# Side-chain recognition between a minibinder and a Streptomyces methyltransferase

The surface covered by this binder is largely helical, a stretch of leucine, valine and alanine side chains interspersed with polar groups and arginines. It belongs to an isoprenylcysteine carboxylmethyltransferase family protein from Streptomyces, and the 64-residue minibinder lays two helices against it.

Target sequence: MAYGLEARWALRQRHRNRSRPPQPLAEDRRSTYVVLAALTLGHVGAAALLRRSGTARLTGDRAANTLIALPGVWAGLALRHWAVASLGEHFRSTVDLRPGQPVVRTGPYRYLRHPSYAGGLIVIACAGFCLDHLPAHLVLTGGALAGSLYRIHAEDTVLTSALGADYADYAARTARLIPGIW

Starting binder sequence: MSEEEEELYGHFMLLIYLAKENGPRMAVVVFFDILYFAANSIDDENMKKAYKKILKEYKEIILN

Backbone model:
């Protein structure tokens, strides 16, 4: 139900009781703004390229592009569902994590730390085929990638602070987004 | 709506108007963005309400 709301409430209480702001929630909120801004800039850039050189085509076949995009959207959602199911009872906010709480390493987390962002990038990259315009496609995907990289850095920082050496050990053994690469 | 929901709503409204001004190829991309974000919030009733409103605006602005 509303575990995210409970975590936000707990952070507000700790912030009121201490002079310093809670760093994990503030960093998480900022990274959300960065993701949205990067996504918006990617869309604006793609639109500008379509207006400037809209006759350039990748396939020229709208149905074919849609048939690529739909499986990508489904795959991204499936990856997110798998990640959520693997977290199970640990799918709570990171704010009230106890020392020694286990890091989830099952399902897609066996291979990568940020399967939800991997799912989102799959969706955008596949949906970008609907532009039927390679330069616009690359700009759109680049915006989503840039925002995701920033957010991944912010989340790894928060989880390292909250879970300490256990998360650092996990991070040393897994990829962020692409198994075997990064 | 919470502050986070209002900001999300504002960002998607900007994308919807961008799509309206730039043709059906951009409109399809923006639609997939809305669907992905809505699906990611299926377990949050407040965010579901926000995305229902966003999808209603998409329909009224893009499809009508």

All structures and outcomes here come from computed predictions, not from measurements of binding. Each step is compared with the baseline, the best design up to that point.

## 1. Methionine in place of Tyr36

Tyr36, on the binder's second helix, lies against target Leu77, Gly119, Gly120 and Val123 and hydrogen-bonds to the backbone of Ser116 and Gly120. With methionine, the modelled interface deteriorates sharply. The binder cannot be placed reliably, perhaps because a flexible chain substitutes poorly for the rigid ring.

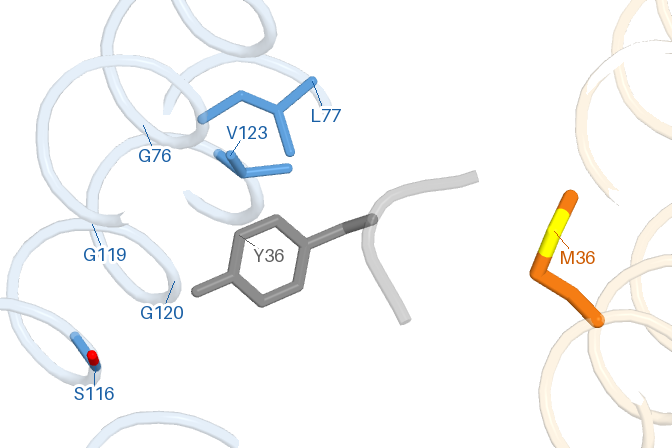
Methionine (orange) in place of Tyr36 (gray), overlaid on the earlier pose, with target residues including Leu77, Ser116 and Val123 in blue. In every panel, a dashed line is a polar contact in that particular model; the text counts only contacts that most of the models share.

## 2. Leucine in place of Tyr36

Leucine now replaces the same tyrosine, with its ring packing and backbone hydrogen bonds. This substitution is computed to be favorable and enters the baseline. Leucine forgoes those bonds but contacts target Leu77, Arg80, Gly120, Val123 and Ile124, while binder Ile42 gains contact with target Val84. A compact nonpolar group may let the helix settle more comfortably.

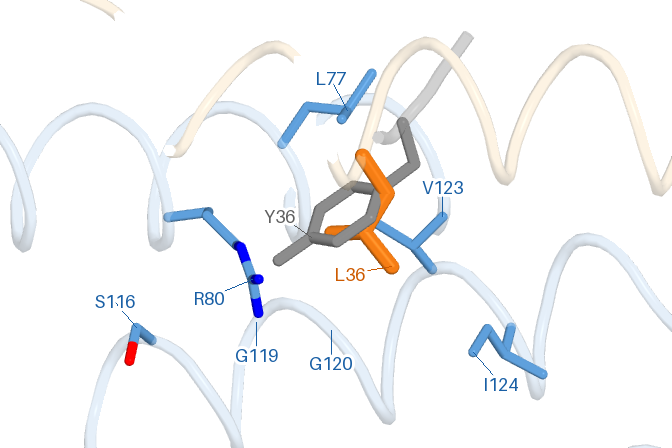
Leucine in place of Tyr36, among target Leu77, Arg80, Val123 and Ile124.

## 3. Serine in place of Asn40

Near the end of the second helix, binder Asn40 hydrogen-bonds to target Arg80. Serine leaves the modelled interface essentially unchanged, and asparagine stays. Serine also bonds to Arg80 and touches target Ala2, suggesting that either small polar group serves.

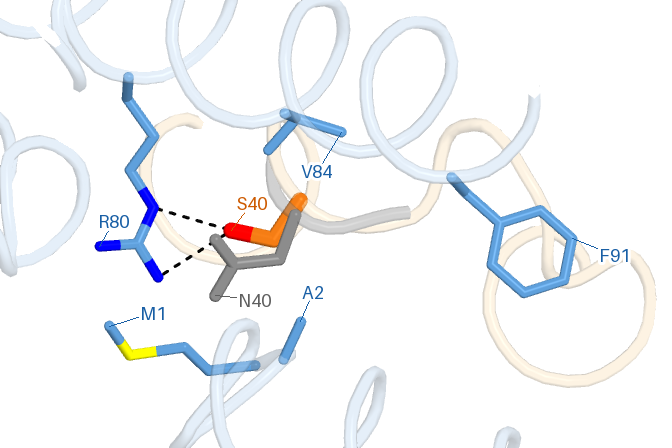
Serine in place of Asn40, with target Ala2, Arg80 and Val84.

## 4. Glutamine in place of Leu36

Binder Leu36 occupies the patch around target Leu77, Val123 and Ile124. Glutamine is computed to be strongly unfavorable. No dependable arrangement emerges, plausibly because a flexible chain ending in an amide suits these nonpolar neighbors poorly.

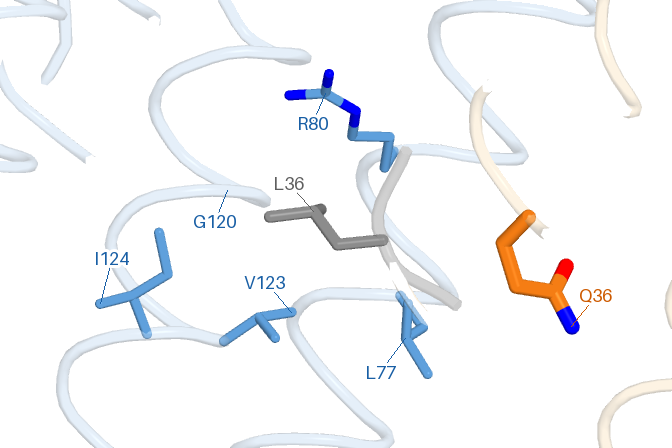
Glutamine in place of Leu36, overlaid on the earlier pose beside target Leu77, Val123 and Ile124.

## 5. Valine in place of Arg25

Early in the second helix, binder Arg25 rests on target Leu131 and hydrogen-bonds to its backbone. The modelled interface deteriorates greatly with valine, leaving the binder's position uncertain. Valine's short reach and lack of a side-chain hydrogen-bond donor are likely causes.

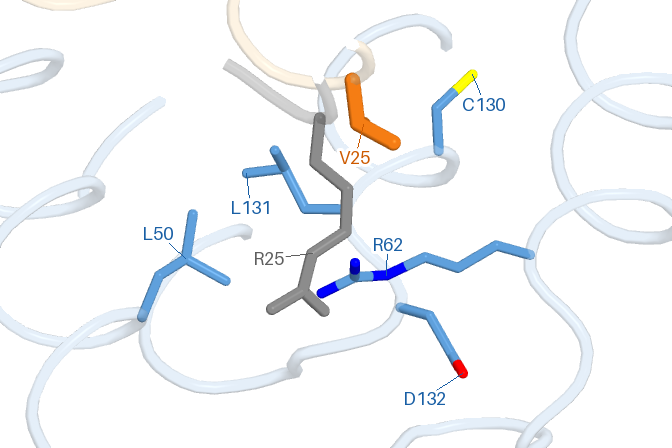
Valine in place of Arg25, near target Cys130, Leu131 and Asp132.

## 6. Glutamine in place of His11

His11, on the binder's first helix, touches target Leu36 and Thr40 and hydrogen-bonds to the latter. The substitution is computed to be unfavorable. Glutamine retains only the Leu36 contact, so the histidine ring probably presents its polar atoms to Thr40 more effectively.

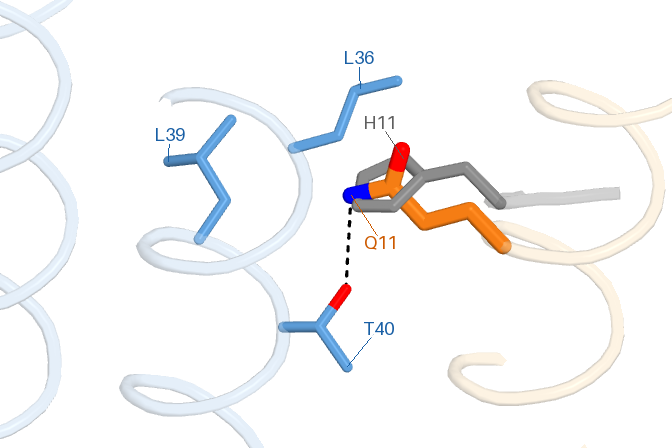
Glutamine in place of His11, with target Leu36, Leu39 and Thr40.

## 7. Glutamate in place of Val28, asparagine in place of Asp43

Binder Val28, on the second helix, touches target Cys130, while the binder's loop residue Asp43 has no consistent partner. With both substitutions the modelled interface improves, and both are carried forward.

Glu28 keeps the Cys130 contact, forms a salt bridge with target Arg62 and hydrogen-bonds to target Thr66. Binder Pro24 and Arg25 also meet Arg62, and Arg25 trades its hydrogen bond to target Leu131 for one to Asn65. Asn43 only grazes target Val84. The contacts point toward glutamate, but this step cannot separate the two substitutions.

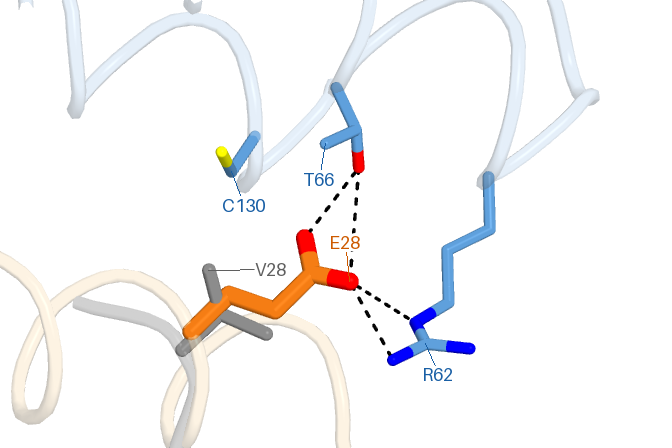
Glutamate in place of Val28, with target Arg62, Thr66 and Cys130.

## 8. Glycine in place of Pro24

Binder Pro24 sits at the start of the second helix, against target Arg62. Glycine is computed to be highly unfavorable, and the prediction yields no trustworthy complex. Exchanging the most constrained residue for the most flexible may loosen the helix as well as remove a contact.

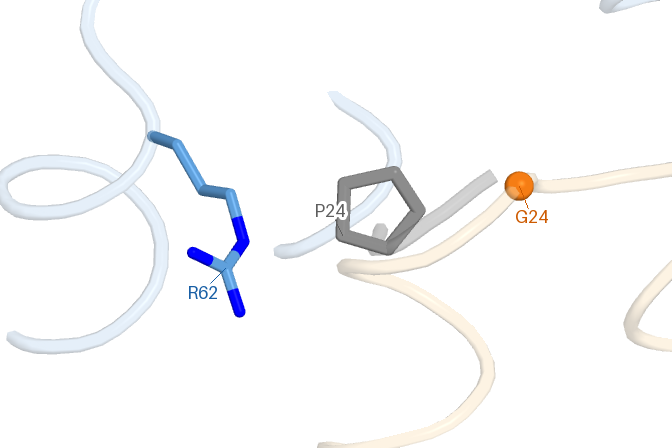
Glycine in place of Pro24, overlaid on the earlier pose beside target Arg62.

## 9. Arginine in place of Val29

From the second helix, binder Val29 meets target Leu131 and Leu140. When arginine takes its place, the modelled interface deteriorates severely. No reliable placement is found, presumably because a long, charged side chain is hard to accommodate against these leucines.

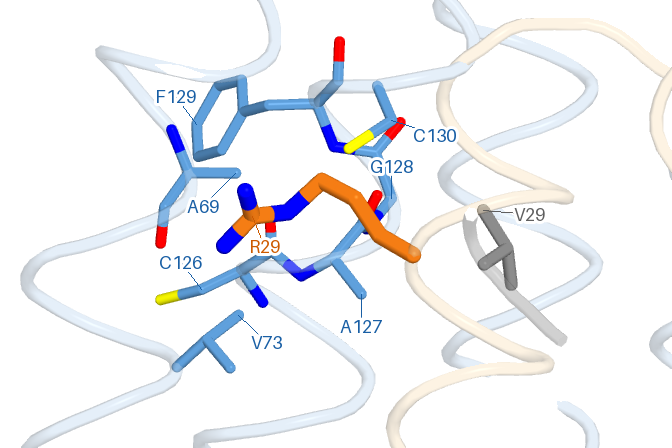
Arginine in place of Val29, overlaid on the earlier pose near target Val73, Ala127 and Cys130.

## 10. Alanine in place of Glu28

Binder Glu28 engages target Arg62, Thr66 and Cys130. Trimming it to alanine is computed to be unfavorable. Only the Cys130 contact survives, and binder Pro24 and Arg25 lose touch with Arg62. Since Asn43 is still present, this comparison supports a contribution from glutamate itself, probably through its polar bonds.

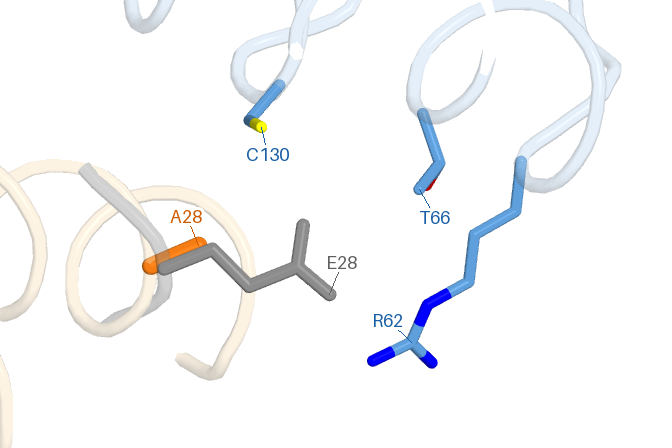
Alanine in place of Glu28, with target Arg62, Thr66 and Cys130.

## 11. Leucine in place of Glu7

On the first helix, binder Glu7 forms a salt bridge with target Arg29 and both touches and hydrogen-bonds to target Tyr33. The modelled interface improves with leucine, which joins the baseline. Leu7 lies against target Tyr33 and Leu36. Covering this nonpolar surface apparently outweighs the lost polar bonds, for which water would compete.

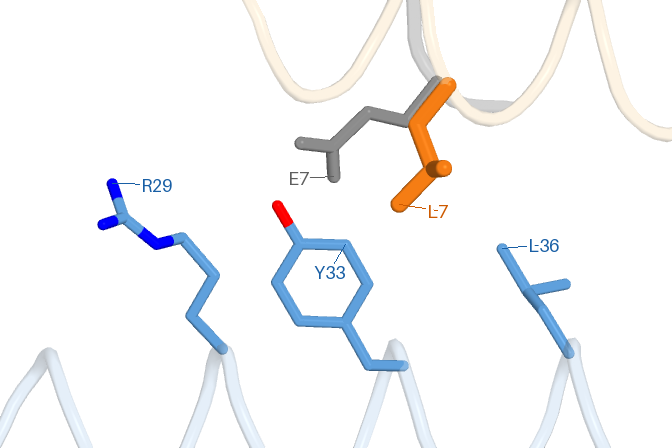
Leucine in place of Glu7, with target Arg29, Tyr33 and Leu36.

## 12. Phenylalanine in place of Asn22

At the end of the first helix, binder Asn22 touches target Ala47 and hydrogen-bonds to target Arg51. Phenylalanine is computed to be unfavorable. The ring reaches both residues but loses the hydrogen bond, and binder Arg25 loses its bonds to target Asn65 and Cys130. Added bulk seems a poor exchange for these polar links.

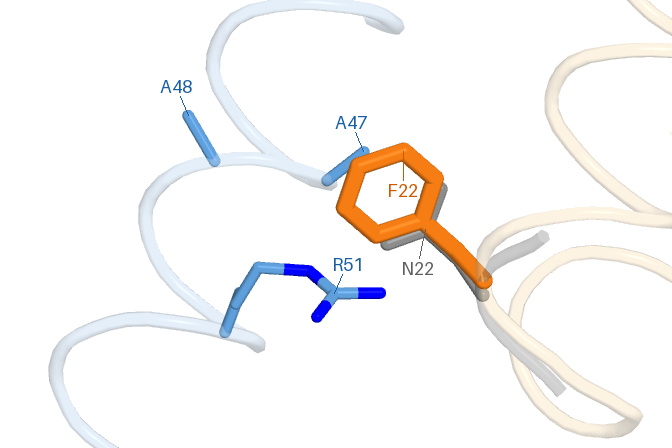
Phenylalanine in place of Asn22, with target Ala47, Ala48 and Arg51.

## 13. Glutamine in place of Glu3, aspartate in place of Phe32

Binder Glu3, on the first helix, pairs with the charge of target Arg29 and hydrogen-bonds to Tyr33. Binder Phe32, on the second, covers target Leu70, Val73 and Ala127. With the two substitutions, the modelled interface deteriorates markedly.

Gln3 makes just a hydrogen bond to Arg29, and Asp32 no longer reaches Leu70. A carboxylate in a nonpolar patch is a likely cost, although neither substitution is tested alone.

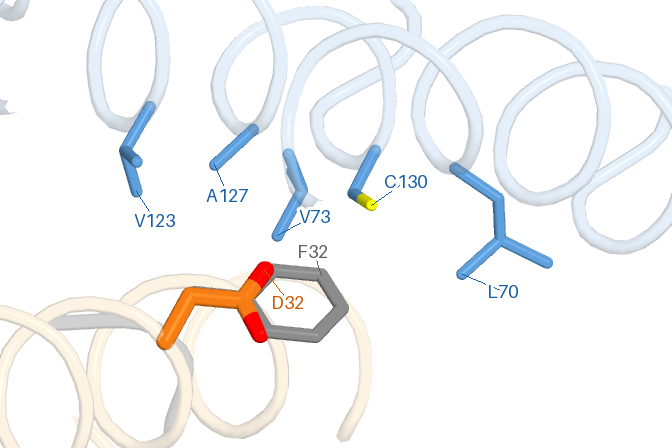
Aspartate in place of Phe32, with target Leu70, Val73 and Ala127.

## 14. Arginine in place of Phe32

Here only binder Phe32 changes, at its site on target Leu70, Val73 and Ala127. Arginine is computed to be very unfavorable, with no well-defined docking arrangement. Together with the preceding step, this suggests that the patch tolerates charge of either sign poorly.

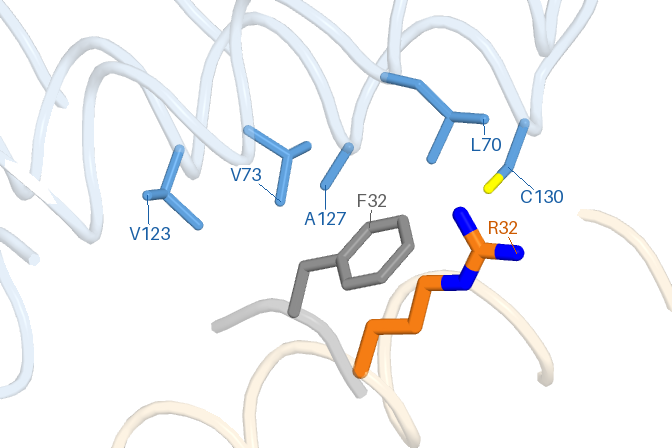
Arginine in place of Phe32, with target Leu70, Val73 and Ala127.

## 15. Alanine in place of Leu36

Binder Leu36 contacts target Leu77, Arg80, Gly120, Val123 and Ile124, and its backbone hydrogen-bonds to Arg80. With alanine the modelled interface is about the same, so the baseline keeps leucine.

Alanine preserves the backbone bond and the Val123 contact. New hydrogen bonds from binder Glu4 and Asn40, to the target's Met1 backbone and Ser116 respectively, may compensate for lost packing. Compactness and nonpolar character appear to matter more here than filling the site.

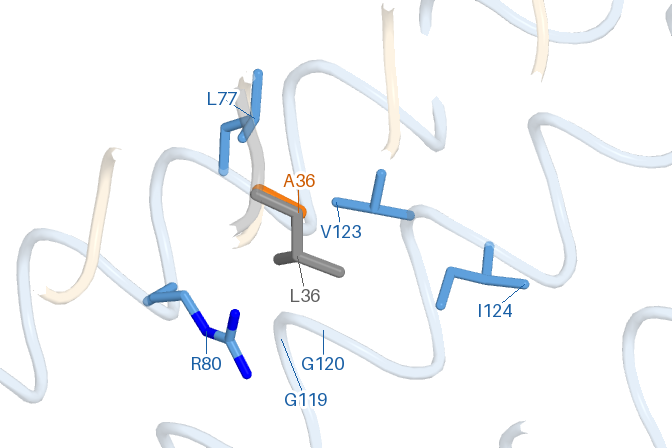
Alanine in place of Leu36, with target Leu77, Arg80 and Val123.

## 16. Tyrosine in place of Leu8

Binder Leu8, on the first helix, leans against target Leu36. Tyrosine is computed to be favorable and is retained. It touches the same residue, so its own contacts do not explain the result. Elsewhere, binder Leu14 meets target Thr40 and binder Asn40 regains a hydrogen bond to target Arg80, while binder Phe37 parts from target Leu39.

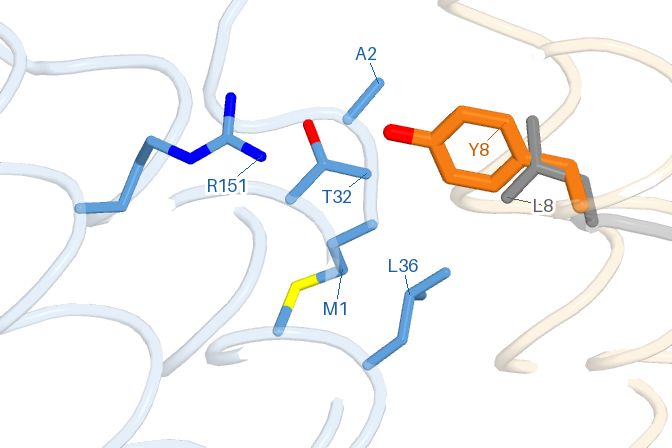
Tyrosine in place of Leu8, with target Thr32, Leu36 and Arg151.

## What the target asks of a binder

The best design is that of step 16, whose modelled interface is far better than that of the starting binder. It carries Leu7, Tyr8, Glu28, Leu36 and Asn43.

Final binder sequence: MSEEEELYYGHFMLLIYLAKENGPRMAEVVFFDILLFAANSINDENMKKAYKKILKEYKEIILN

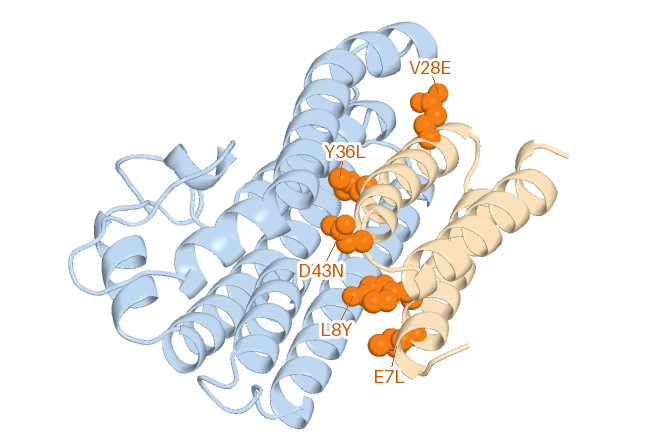
The final complex, with the target pale blue, the binder pale orange and side chains that differ from the start as orange spheres.

The predictions favor a nonpolar center on the binder's second helix: Val29 against target Leu131 and Leu140, Phe32 over target Leu70, Val73 and Ala127, and leucine or alanine at position 36. At the start of that helix, they favor rigid Pro24, long, basic Arg25 and acidic Glu28 around target Arg62. At its far end, either asparagine or serine at position 40 can partner target Arg80.

On the first helix, the models prefer leucine at position 7 and tyrosine at position 8, both beside target Leu36, with binder His11 and Asn22 hydrogen-bonding to target Thr40 and Arg51. They disfavor charge at binder positions 29 and 32, methionine or glutamine at 36, glycine at 24, and substitutions that remove the polar bonds at 11, 22, 25 or 28.